Mutating a minibinder against a Thermoflavifilum response regulator receiver domain

The target is a response regulator receiver domain-containing protein from Thermoflavifilum.

Target sequence: MAQYPLKKIFLIDDDPIHQQIAVLMLQKAEVVKEVISFHEAQAALDYIRAHETEPEALPEVILLDLNMPVMDGWAFLDAFEQIRDGLLASVRIFIYTSSINYHDRLRAHQYPSVTGYLVKPLSREDIQRIADISHS

Starting binder sequence: QEEDEREDRLRQARRYLENIVELFEDYLREGNPEKAKEVLKLFRAFLRHLKRHRYSRELYEEVKKALEKYEKEQ

Predicted complex (target, then binder):
């Protein structure tokens, strides 16, 4: 049986091109068995709430864009922290965004679920950091 | 500074181009033409994305020339 480091990653990003490139990079590196793409943060949150007691439906890792229309990544993080219990407590989030911003990095550290901060596009080092979650 | 943010955005787009090219070349090297074709479709979509979001004309032409090169190799 092929052993992927991770079973499931959620990719939350409104840009379909960024999504497609990230999916292919993760697939090529064989980091994860399945990537589920959400183009709206609210859709991802609704899905998580609907399946919060179903371990097979939940991700091990979320890649979360900060800059999204309607509900941005910070609003997603705020909402996720309010429901982060039970099975959701083990979900790890990497902020996955277009630019480095000192204040955003400091703000991100205030969220217990945020494991890291990655700048688009994914690099080999970033992919290794994501894969390493399987050892925790 | 705003000039740095604009430069960062252009640098990011070039890194995306590098990723697309690497994916294409890797799939060809592995003998997987179906996946290589999929990456070429993504390459074309990326070019349209650059035009739609009004990236610099210079970057657009750079990406366009790269795409033409790889289509010719098919």
């Amino acid at each position: 049986m092929a052993q992927y480091p991770l079973k499931k990653i959620f990719l939350i990003d409104d840009d379909p091109i960024h999504q497609q490139i990230a999916v292919l990079m993760l697939q090529k590196a064989e980091v994860v068995k399945e990537v589920i793409s959400f183009h709206e943060a609210q859709a991802a949150l609704d899905y998580i709430r609907a399946h919060e007691t179903e371990p097979e439906a939940l991700p091990e890792v979320i890649l979360l864009d900060l800059n999204m229309p309607v509900m941005d990544g910070w609003a997603f993080l705020d909402a996720f922290e309010q429901i982060r219990d039970g099975l959701l407590a083990s979900v790890r989030i990497f902020i996955y965004t277009s630019s480095i911003n000192y204040h955003d990095r400091l703000r991100a550290h205030q969220y217990p679920s945020v494991t890291g901060y990655l700048v688009k596009p994914l690099s080999r080092e970033d992919i290794q950091r994501i894969a390493d979650i399987s050892h925790s | 500074q705003e000039e740095d943010e604009r430069e960062d955005r252009l640098r990011q787009a070039r890194r995306y181009l590098e990723n697309i090219v690497e994916l294409f070349e890797d799939y060809l090297r592995e003998g997987n033409p179906e996946k290589a074709k999929e990456v070429l479709k993504l390459f074309r979509a990326f070019l349209r994305h650059l035009k739609r979001h009004r990236y610099s004309r210079e970057l657009y032409e750079e990406v366009k020339k790269a795409l033409e090169k790889y289509e010719k190799e098919q």

All structures and binding outcomes below are computed predictions, not measurements.

1. Carrying Gln12Tyr/Asn19Tyr/Glu22Gln/His49Leu, the binder is predicted to form a far less stable complex than the starting design, which remains the template (the best design so far, on which each trial builds). In the template, Gln12, Asn19 and Glu22 lie along helix 1, hydrogen bonding to the target's Ser98 and its Lys120 and Leu122 backbone, and forming a salt bridge with its Arg124. His49, on helix 2, rests against target Ile17. The variant cannot be placed reliably. Bulky rings replacing two hydrogen-bonding amides are a plausible cause, but the mutations cannot be separated.

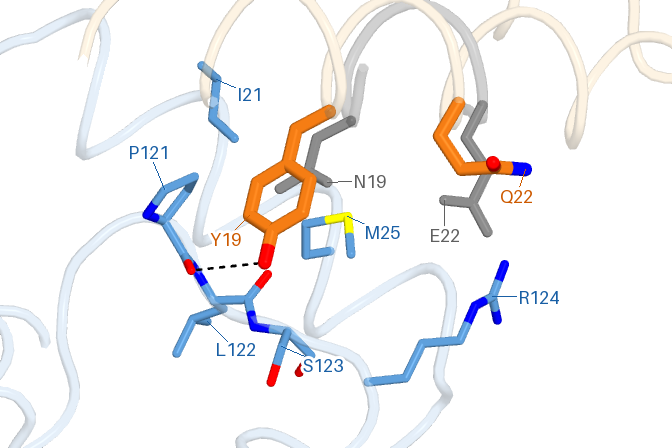
Asn19Tyr and Glu22Gln near target Met25, Pro121, Leu122 and Arg124, with old side chains gray, new ones orange and target residues blue. Each close-up shows one of several predicted models, with close polar atoms joined by dashes; the text counts only contacts that most of the models share.

2. The predicted interaction between the target and the Asp8Ala/Asn19Gln variant benefits, and this becomes the template. Gln19 does what Asn19 did, lying against target Met25 and Pro121 and hydrogen bonding to the Leu122 backbone. Position 8 has no lasting contact before or after. The longer amide may reach more comfortably, and both new residues suit helix 1 better in general, but the contacts themselves do not explain the gain.

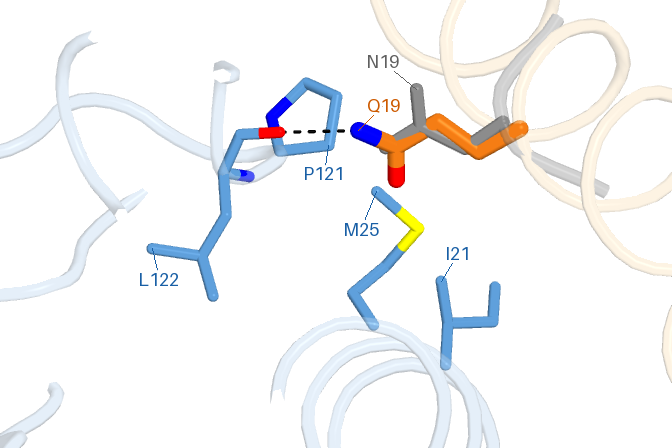
Asn19Gln beside target Ile21, Met25, Pro121 and Leu122.

3. With Arg15Glu/Glu22Ala/Leu23Gln/Glu38Tyr, binding is expected to decrease sharply relative to the template. No dependable pose emerges. In the template, Arg15 leans on target Pro121, while Glu22 and Glu38 only graze target Arg124 and Leu24, respectively. Leu23 is more deeply involved, nestling among the target's Leu24, Met25 and Lys28. Putting a polar amide on that greasy patch is my first suspect, though the charge reversal at 15 could also matter.

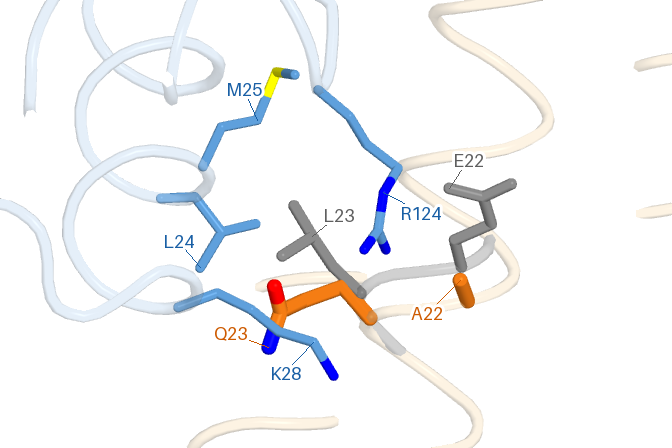
Leu23Gln and Glu22Ala with target Leu24, Met25, Lys28 and Arg124.

4. In terms of predicted binding, Tyr16Met/Glu30Arg is a step backward from the template. Tyr16, in the middle of helix 1, sits against target His18, Ile21, Lys120 and Pro121. Methionine picks up target Ile17 but loses Lys120, and it offers no flat ring. Meanwhile, Glu30's salt bridge to target Lys28 gives way to a glancing contact between like charges. Either change could account for the loss.

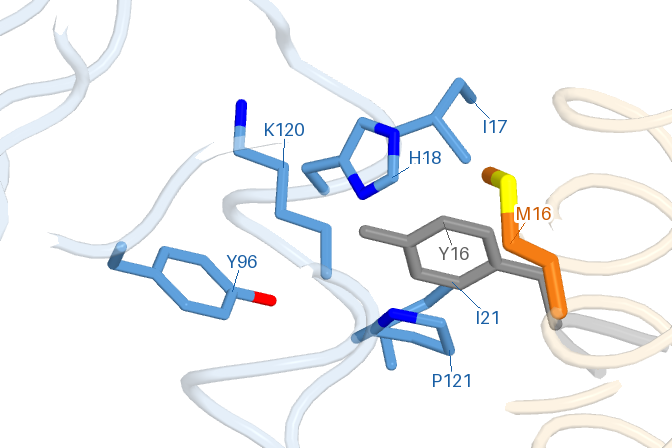
Tyr16Met among target Ile17, His18, Ile21, Tyr96, Lys120 and Pro121.

5. If Tyr16Phe/Tyr27Phe/Ala45Leu is applied to the template, binding is predicted to go down. Phe16 keeps the same target neighbors as tyrosine, and Phe27 still lies against target Lys28. On helix 2, Ala45 brushes target Ile17, and the larger leucine adds only a faint touch on target Gln20. The contacts offer little explanation, though the missing tyrosine hydroxyls may have been useful beside polar groups.

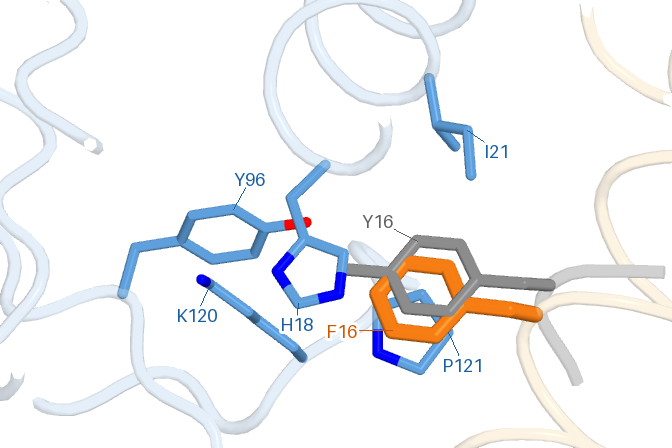
Tyr16Phe with target His18, Ile21, Tyr96, Lys120 and Pro121.

6. Asp4Gly/Ile20Leu/Ala36Val comes out as affinity-enhancing in the prediction and becomes the template. Only position 20, on helix 1, meets the target, and both isoleucine and leucine rest on its Ile21. Leucine is equally hydrophobic but branches farther from the backbone, which may suit the helix and this contact better. That is an inference, since the contact partner is unchanged and the other mutations could act through the binder's fold.

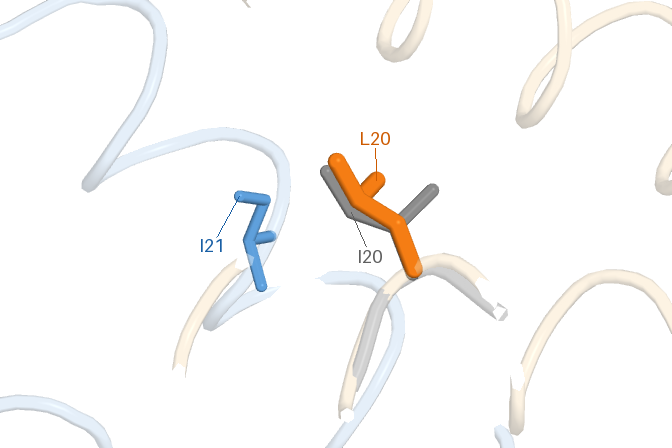
Ile20Leu next to target Ile21.

7. Carrying Tyr16Trp/Glu38Leu, the modelled complex appears less stable than with the template. Trp16 meets the same target residues as tyrosine, and Leu38 on helix 2 lies against target Leu24 as glutamate did. The differences are elsewhere. The binder's Gln12 loses its hydrogen bond to target Ser98, its Leu42 leaves target Ile21, and its Tyr27 shifts from target Lys28 to Leu24. The larger ring may be nudging the binder out of position.

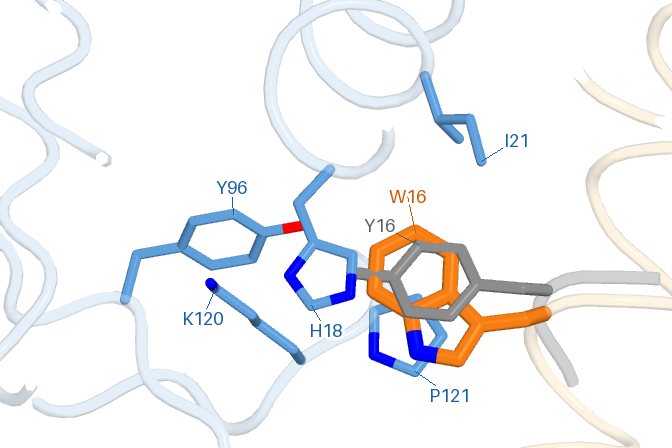
Tyr16Trp amid target His18, Ile21, Tyr96, Lys120 and Pro121.

8. The computed interaction between the target and the Arg11Glu/Tyr16Trp variant suffers badly. Position 11 makes no sustained contact with either charge, and Trp16 again keeps tyrosine's neighbors. The binder's Glu38 gains a hydrogen bond to target Gln20, but its His49 leaves target Ile17 and its Gln12 again loses target Ser98. That repeated loss suggests tryptophan disturbs position 12, a helical turn away, in this template. It does not explain why the drop is so much larger here.

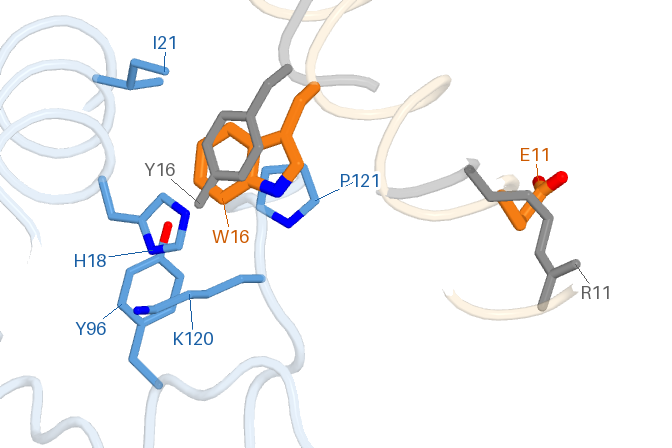
Tyr16Trp and Arg11Glu, shown with target His18, Ile21, Tyr96, Lys120 and Pro121.

9. With Tyr16Phe/Leu23Phe/Glu38Asp/Val39Ile, binding is expected to decrease relative to the template. Both phenylalanines keep their predecessors' partners. The shorter Asp38 no longer reaches target Leu24, which position 39 only skims either way. Helix 1 seems to shift: Ala8 and Gln12 gain contact with target Ile100 and Ser98, respectively, but Gln12 loses the target's Lys120 backbone, and Asp26 and Tyr27 come away from its Lys28. A bulkier residue at 23 might be lifting that end of the helix.

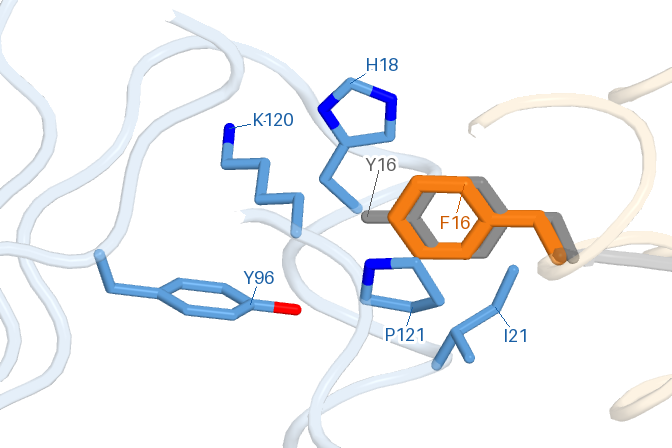
Tyr16Phe surrounded by target His18, Ile21, Tyr96, Lys120 and Pro121.

10. As far as predicted binding goes, Glu38Leu/His49Glu is neither a gain nor a loss, so the template stays. Leu38 takes over glutamate's contact with target Leu24, Glu49 touches target Ile17 more lightly than histidine did, and the binder's Leu42 slips off target Ile21. These helix 2 positions seem fairly tolerant. This also points toward tryptophan as the problem in trial 7, unless the two mutations here cancel out.

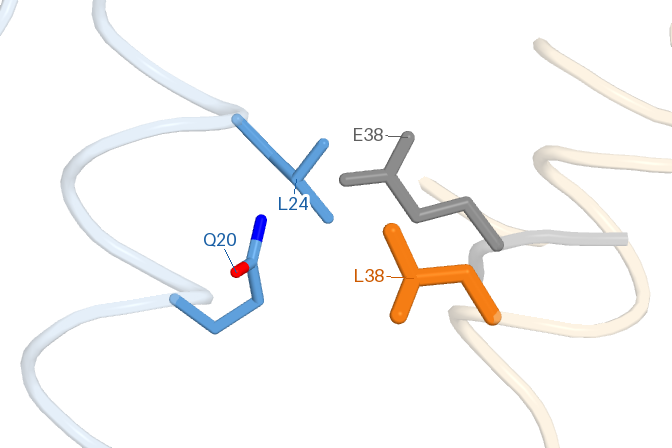
Glu38Leu beside target Gln20 and Leu24.

11. If Glu2Ser/Gln12Glu/Arg15Gly/His49Glu is applied, binding is predicted to go up, and the variant becomes the template. Glu12 keeps the hydrogen bond to target Ser98 and now lies against target Lys120 instead of bonding to its backbone. Gly15 retains little of arginine's contact with target Pro121, Glu49 stays on target Ile17, and position 2 remains uninvolved. The binder's Ala8 also settles against target Ile100. Adding a negative charge and removing a positive one near the target's lysine makes electrostatic sense, although no mutation can be credited alone.

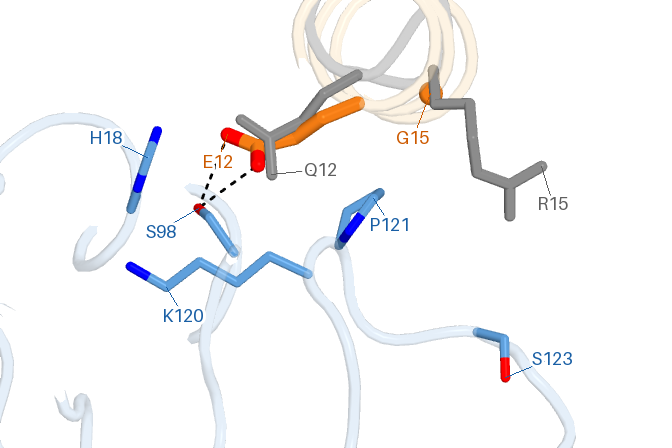
Gln12Glu and Arg15Gly near target His18, Ser98, Lys120 and Pro121.

12. Glu12Leu/Leu20Gln/Glu22Lys/Lys35Gly is predicted to be strongly affinity-reducing. The variant has no trustworthy placement, so only the old contacts can guide us. Leucine cannot supply Glu12's hydrogen bond to target Ser98, glutamine puts a polar group where Leu20 covered target Ile21, and Lys22 brings positive charge near target Arg124. Glycine removes the helix 2 lysine that lay along target Leu24 and hydrogen bonded to its Gln27. Each is a plausible liability.

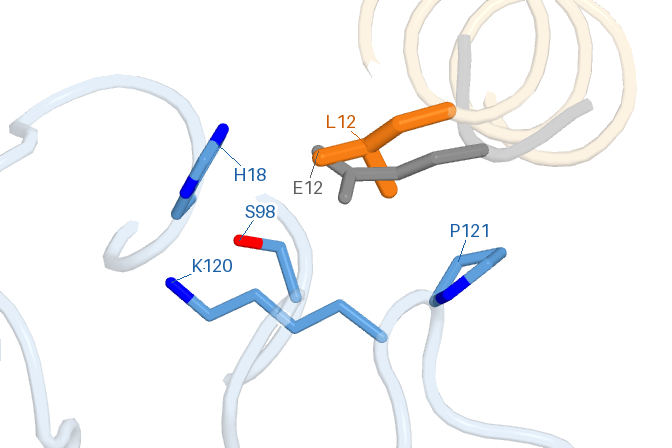
Glu12Leu with target His18, Ser98, Lys120 and Pro121.

13. Carrying Glu12Gln/Leu20Tyr/Glu49Phe, the complex appears far less stable in the model than with the template. Gln12 contacts target Ser98 and bonds to its backbone, but gives up target Lys120. Tyr20 still meets target Ile21, while Phe49 trades a firm contact with target Ile17 for fleeting ones with Asp15, Ile17 and His18. The binder's Tyr16 also loses a hydrogen bond to target Tyr96 that it makes in this template. Earlier templates had glutamine at 12, so I suspect the new rings contribute, especially Tyr20 crowding in a turn away from Tyr16.

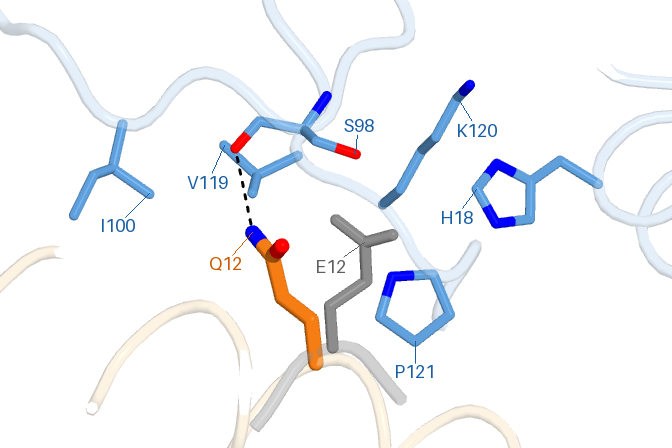
Glu12Gln near target His18, Ser98, Ile100 and Lys120.

14. The predicted interaction between the target and the Tyr16Trp/Glu34Ala/Glu38Leu variant is essentially unaffected, and the template is kept. Trp16 exchanges the hydrogen bond to target Tyr96 for one to His18 and adds contact with Lys120. Leu38 sits more fully against target Leu24, while position 34 stays clear of the target. Tyr16Trp/Glu38Leu cost predicted binding in trial 7, so context seems to matter. Perhaps the new residues at 12 and 15 let the indole settle where its NH finds a partner.

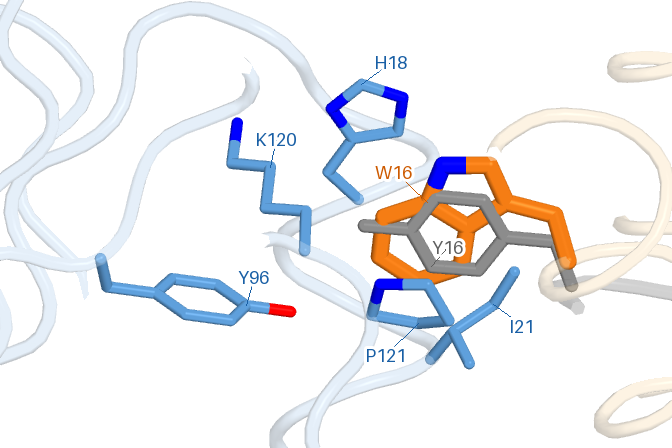
Tyr16Trp alongside target His18, Ile21, Tyr96, Lys120 and Pro121.

15. With Tyr16Phe/Leu20Met/Asp26Glu/Phe46Gln, binding is expected to fall below the template's. Phe16 keeps the ring contacts and adds target Lys120, but cannot hydrogen bond to target Tyr96. Met20 stays on target Ile21, and position 46 only grazes target Ile17 either way, though the binder's Glu49 loses its hold there. A new salt bridge from Glu26 to target Lys28 and a hydrogen bond from Glu38 to target Gln20 do not compensate. Trials 5 and 9 also lost ground with Phe16, which hints that the ring needs a polar group, although it is never changed alone.

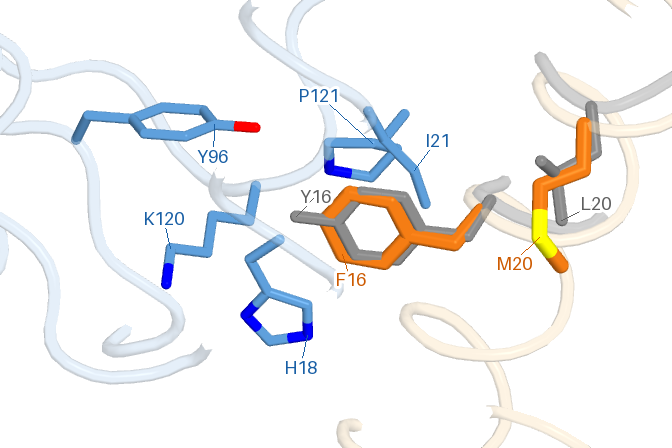
Tyr16Phe and Leu20Met with target His18, Ile21, Tyr96, Lys120 and Pro121.

16. In terms of predicted binding, Leu23Phe/Lys35Ala/Leu42Arg/Glu49Asp is a long step backward from the template. The model finds no convincing arrangement for the pair. Leu42, on helix 2, normally sits against target Gln20 and Ile21, and arginine would force a charge into that largely nonpolar contact. Ala35 cannot hydrogen bond to target Gln27, and Asp49 has less reach toward target Ile17. Phe23 still met the target's Leu24, Met25 and Lys28 in trial 9, so it is probably not the whole cause.

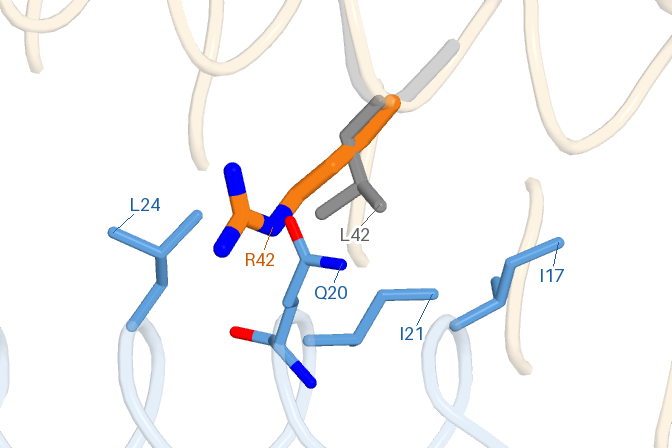
Leu42Arg, with the variant laid onto the template's pose, beside target Ile17, Gln20, Ile21 and Leu24.

17. If Arg11Glu/Glu30Asn/Ala66Thr is applied, predicted binding stays about flat, and the template is unchanged. None of these positions holds a contact with the target before or after, including 66 on helix 3. Glu30's early salt bridge to target Lys28 is already absent from this template, so there is little to lose. Arg11Glu looks tolerable here, though that does not clear it in the older template of trial 8.

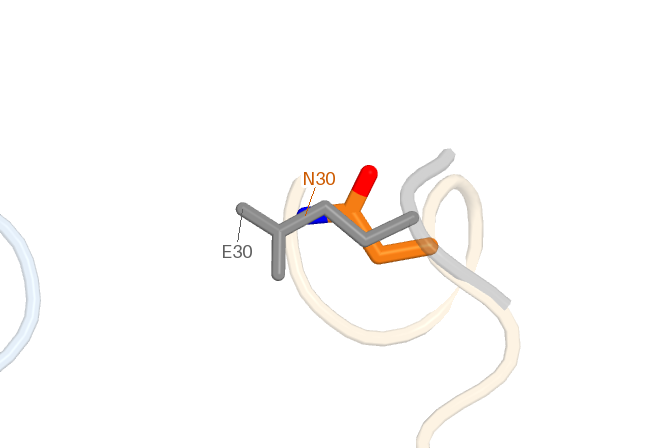
Glu30Asn, with no target residue close enough to be drawn.

18. Tyr16Trp/Glu18Ala/Glu58Asp comes out as roughly affinity-neutral in the prediction and is not carried forward. As in trial 14, Trp16 hydrogen bonds to target His18 in place of Tyr96 and adds contact with Lys120. The binder's positions 18 and 58 stay off the interface, and its Ala8 loses target Ile100. Tryptophan again looks like an even trade for tyrosine in this template.

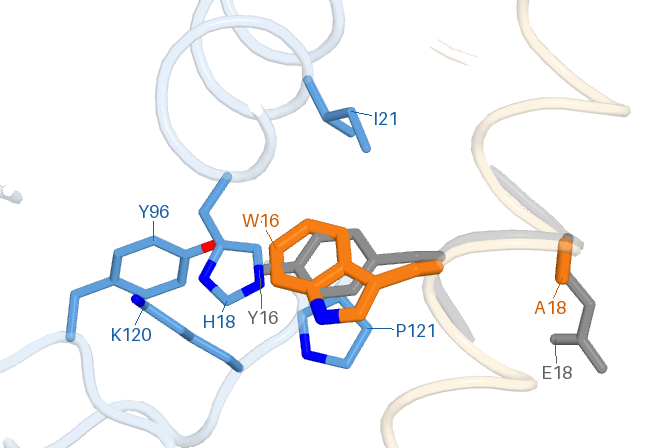
Tyr16Trp and Glu18Ala, shown with target His18, Ile21, Tyr96, Lys120 and Pro121.

The best design overall is the one from trial 11, carrying Glu2Ser/Asp4Gly/Asp8Ala/Gln12Glu/Arg15Gly/Asn19Gln/Ile20Leu/Ala36Val/His49Glu. It is predicted to bind far better than the starting design, and its interface is modelled with confidence.

Final binder sequence: QSEGEREARLREARGYLEQLVELFEDYLREGNPEKVKEVLKLFRAFLRELKRHRYSRELYEEVKKALEKYEKEQ

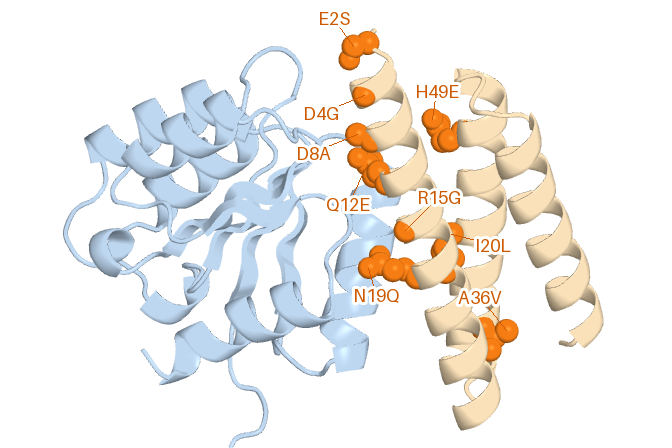
The whole final complex, with the target pale blue, the binder pale orange and side chains that differ from the start as orange spheres.

What the predictions favor against this target is a close-fitting nonpolar center flanked by hydrogen bonds, with the caveat that every trial combines mutations. The center is the binder's Leu20, Leu23 and Leu42, covering the target's Ile21, Leu24 and Met25. Medium-sized aliphatic side chains do best there. Every variant that puts a polar, charged or aromatic residue at one of these positions loses predicted binding.

Along helix 1, the predictions favor glutamate at 12 for target Ser98 and Lys120, and glutamine at 19 for the target's Leu122 backbone. Position 16 prefers an aromatic ring that can hydrogen bond. Tyrosine is the dependable choice, tryptophan matches it only in the last template, and variants with phenylalanine or methionine fall short. Small residues at 8 and 15 suit the best design.

Toward the edges, the favored design has the binder's Asp26 beside target Lys28, its Lys35 reaching target Gln27, and its Ala45 and Glu49 against target Ile17. The predictions argue against stripping the polar group from 12 or 35, enlarging 19 to a ring, or placing positive charge near the target's Lys28 and Arg124. Extra hydrophobic bulk at 38, 45 or 49 brings no predicted gain in the combinations tried.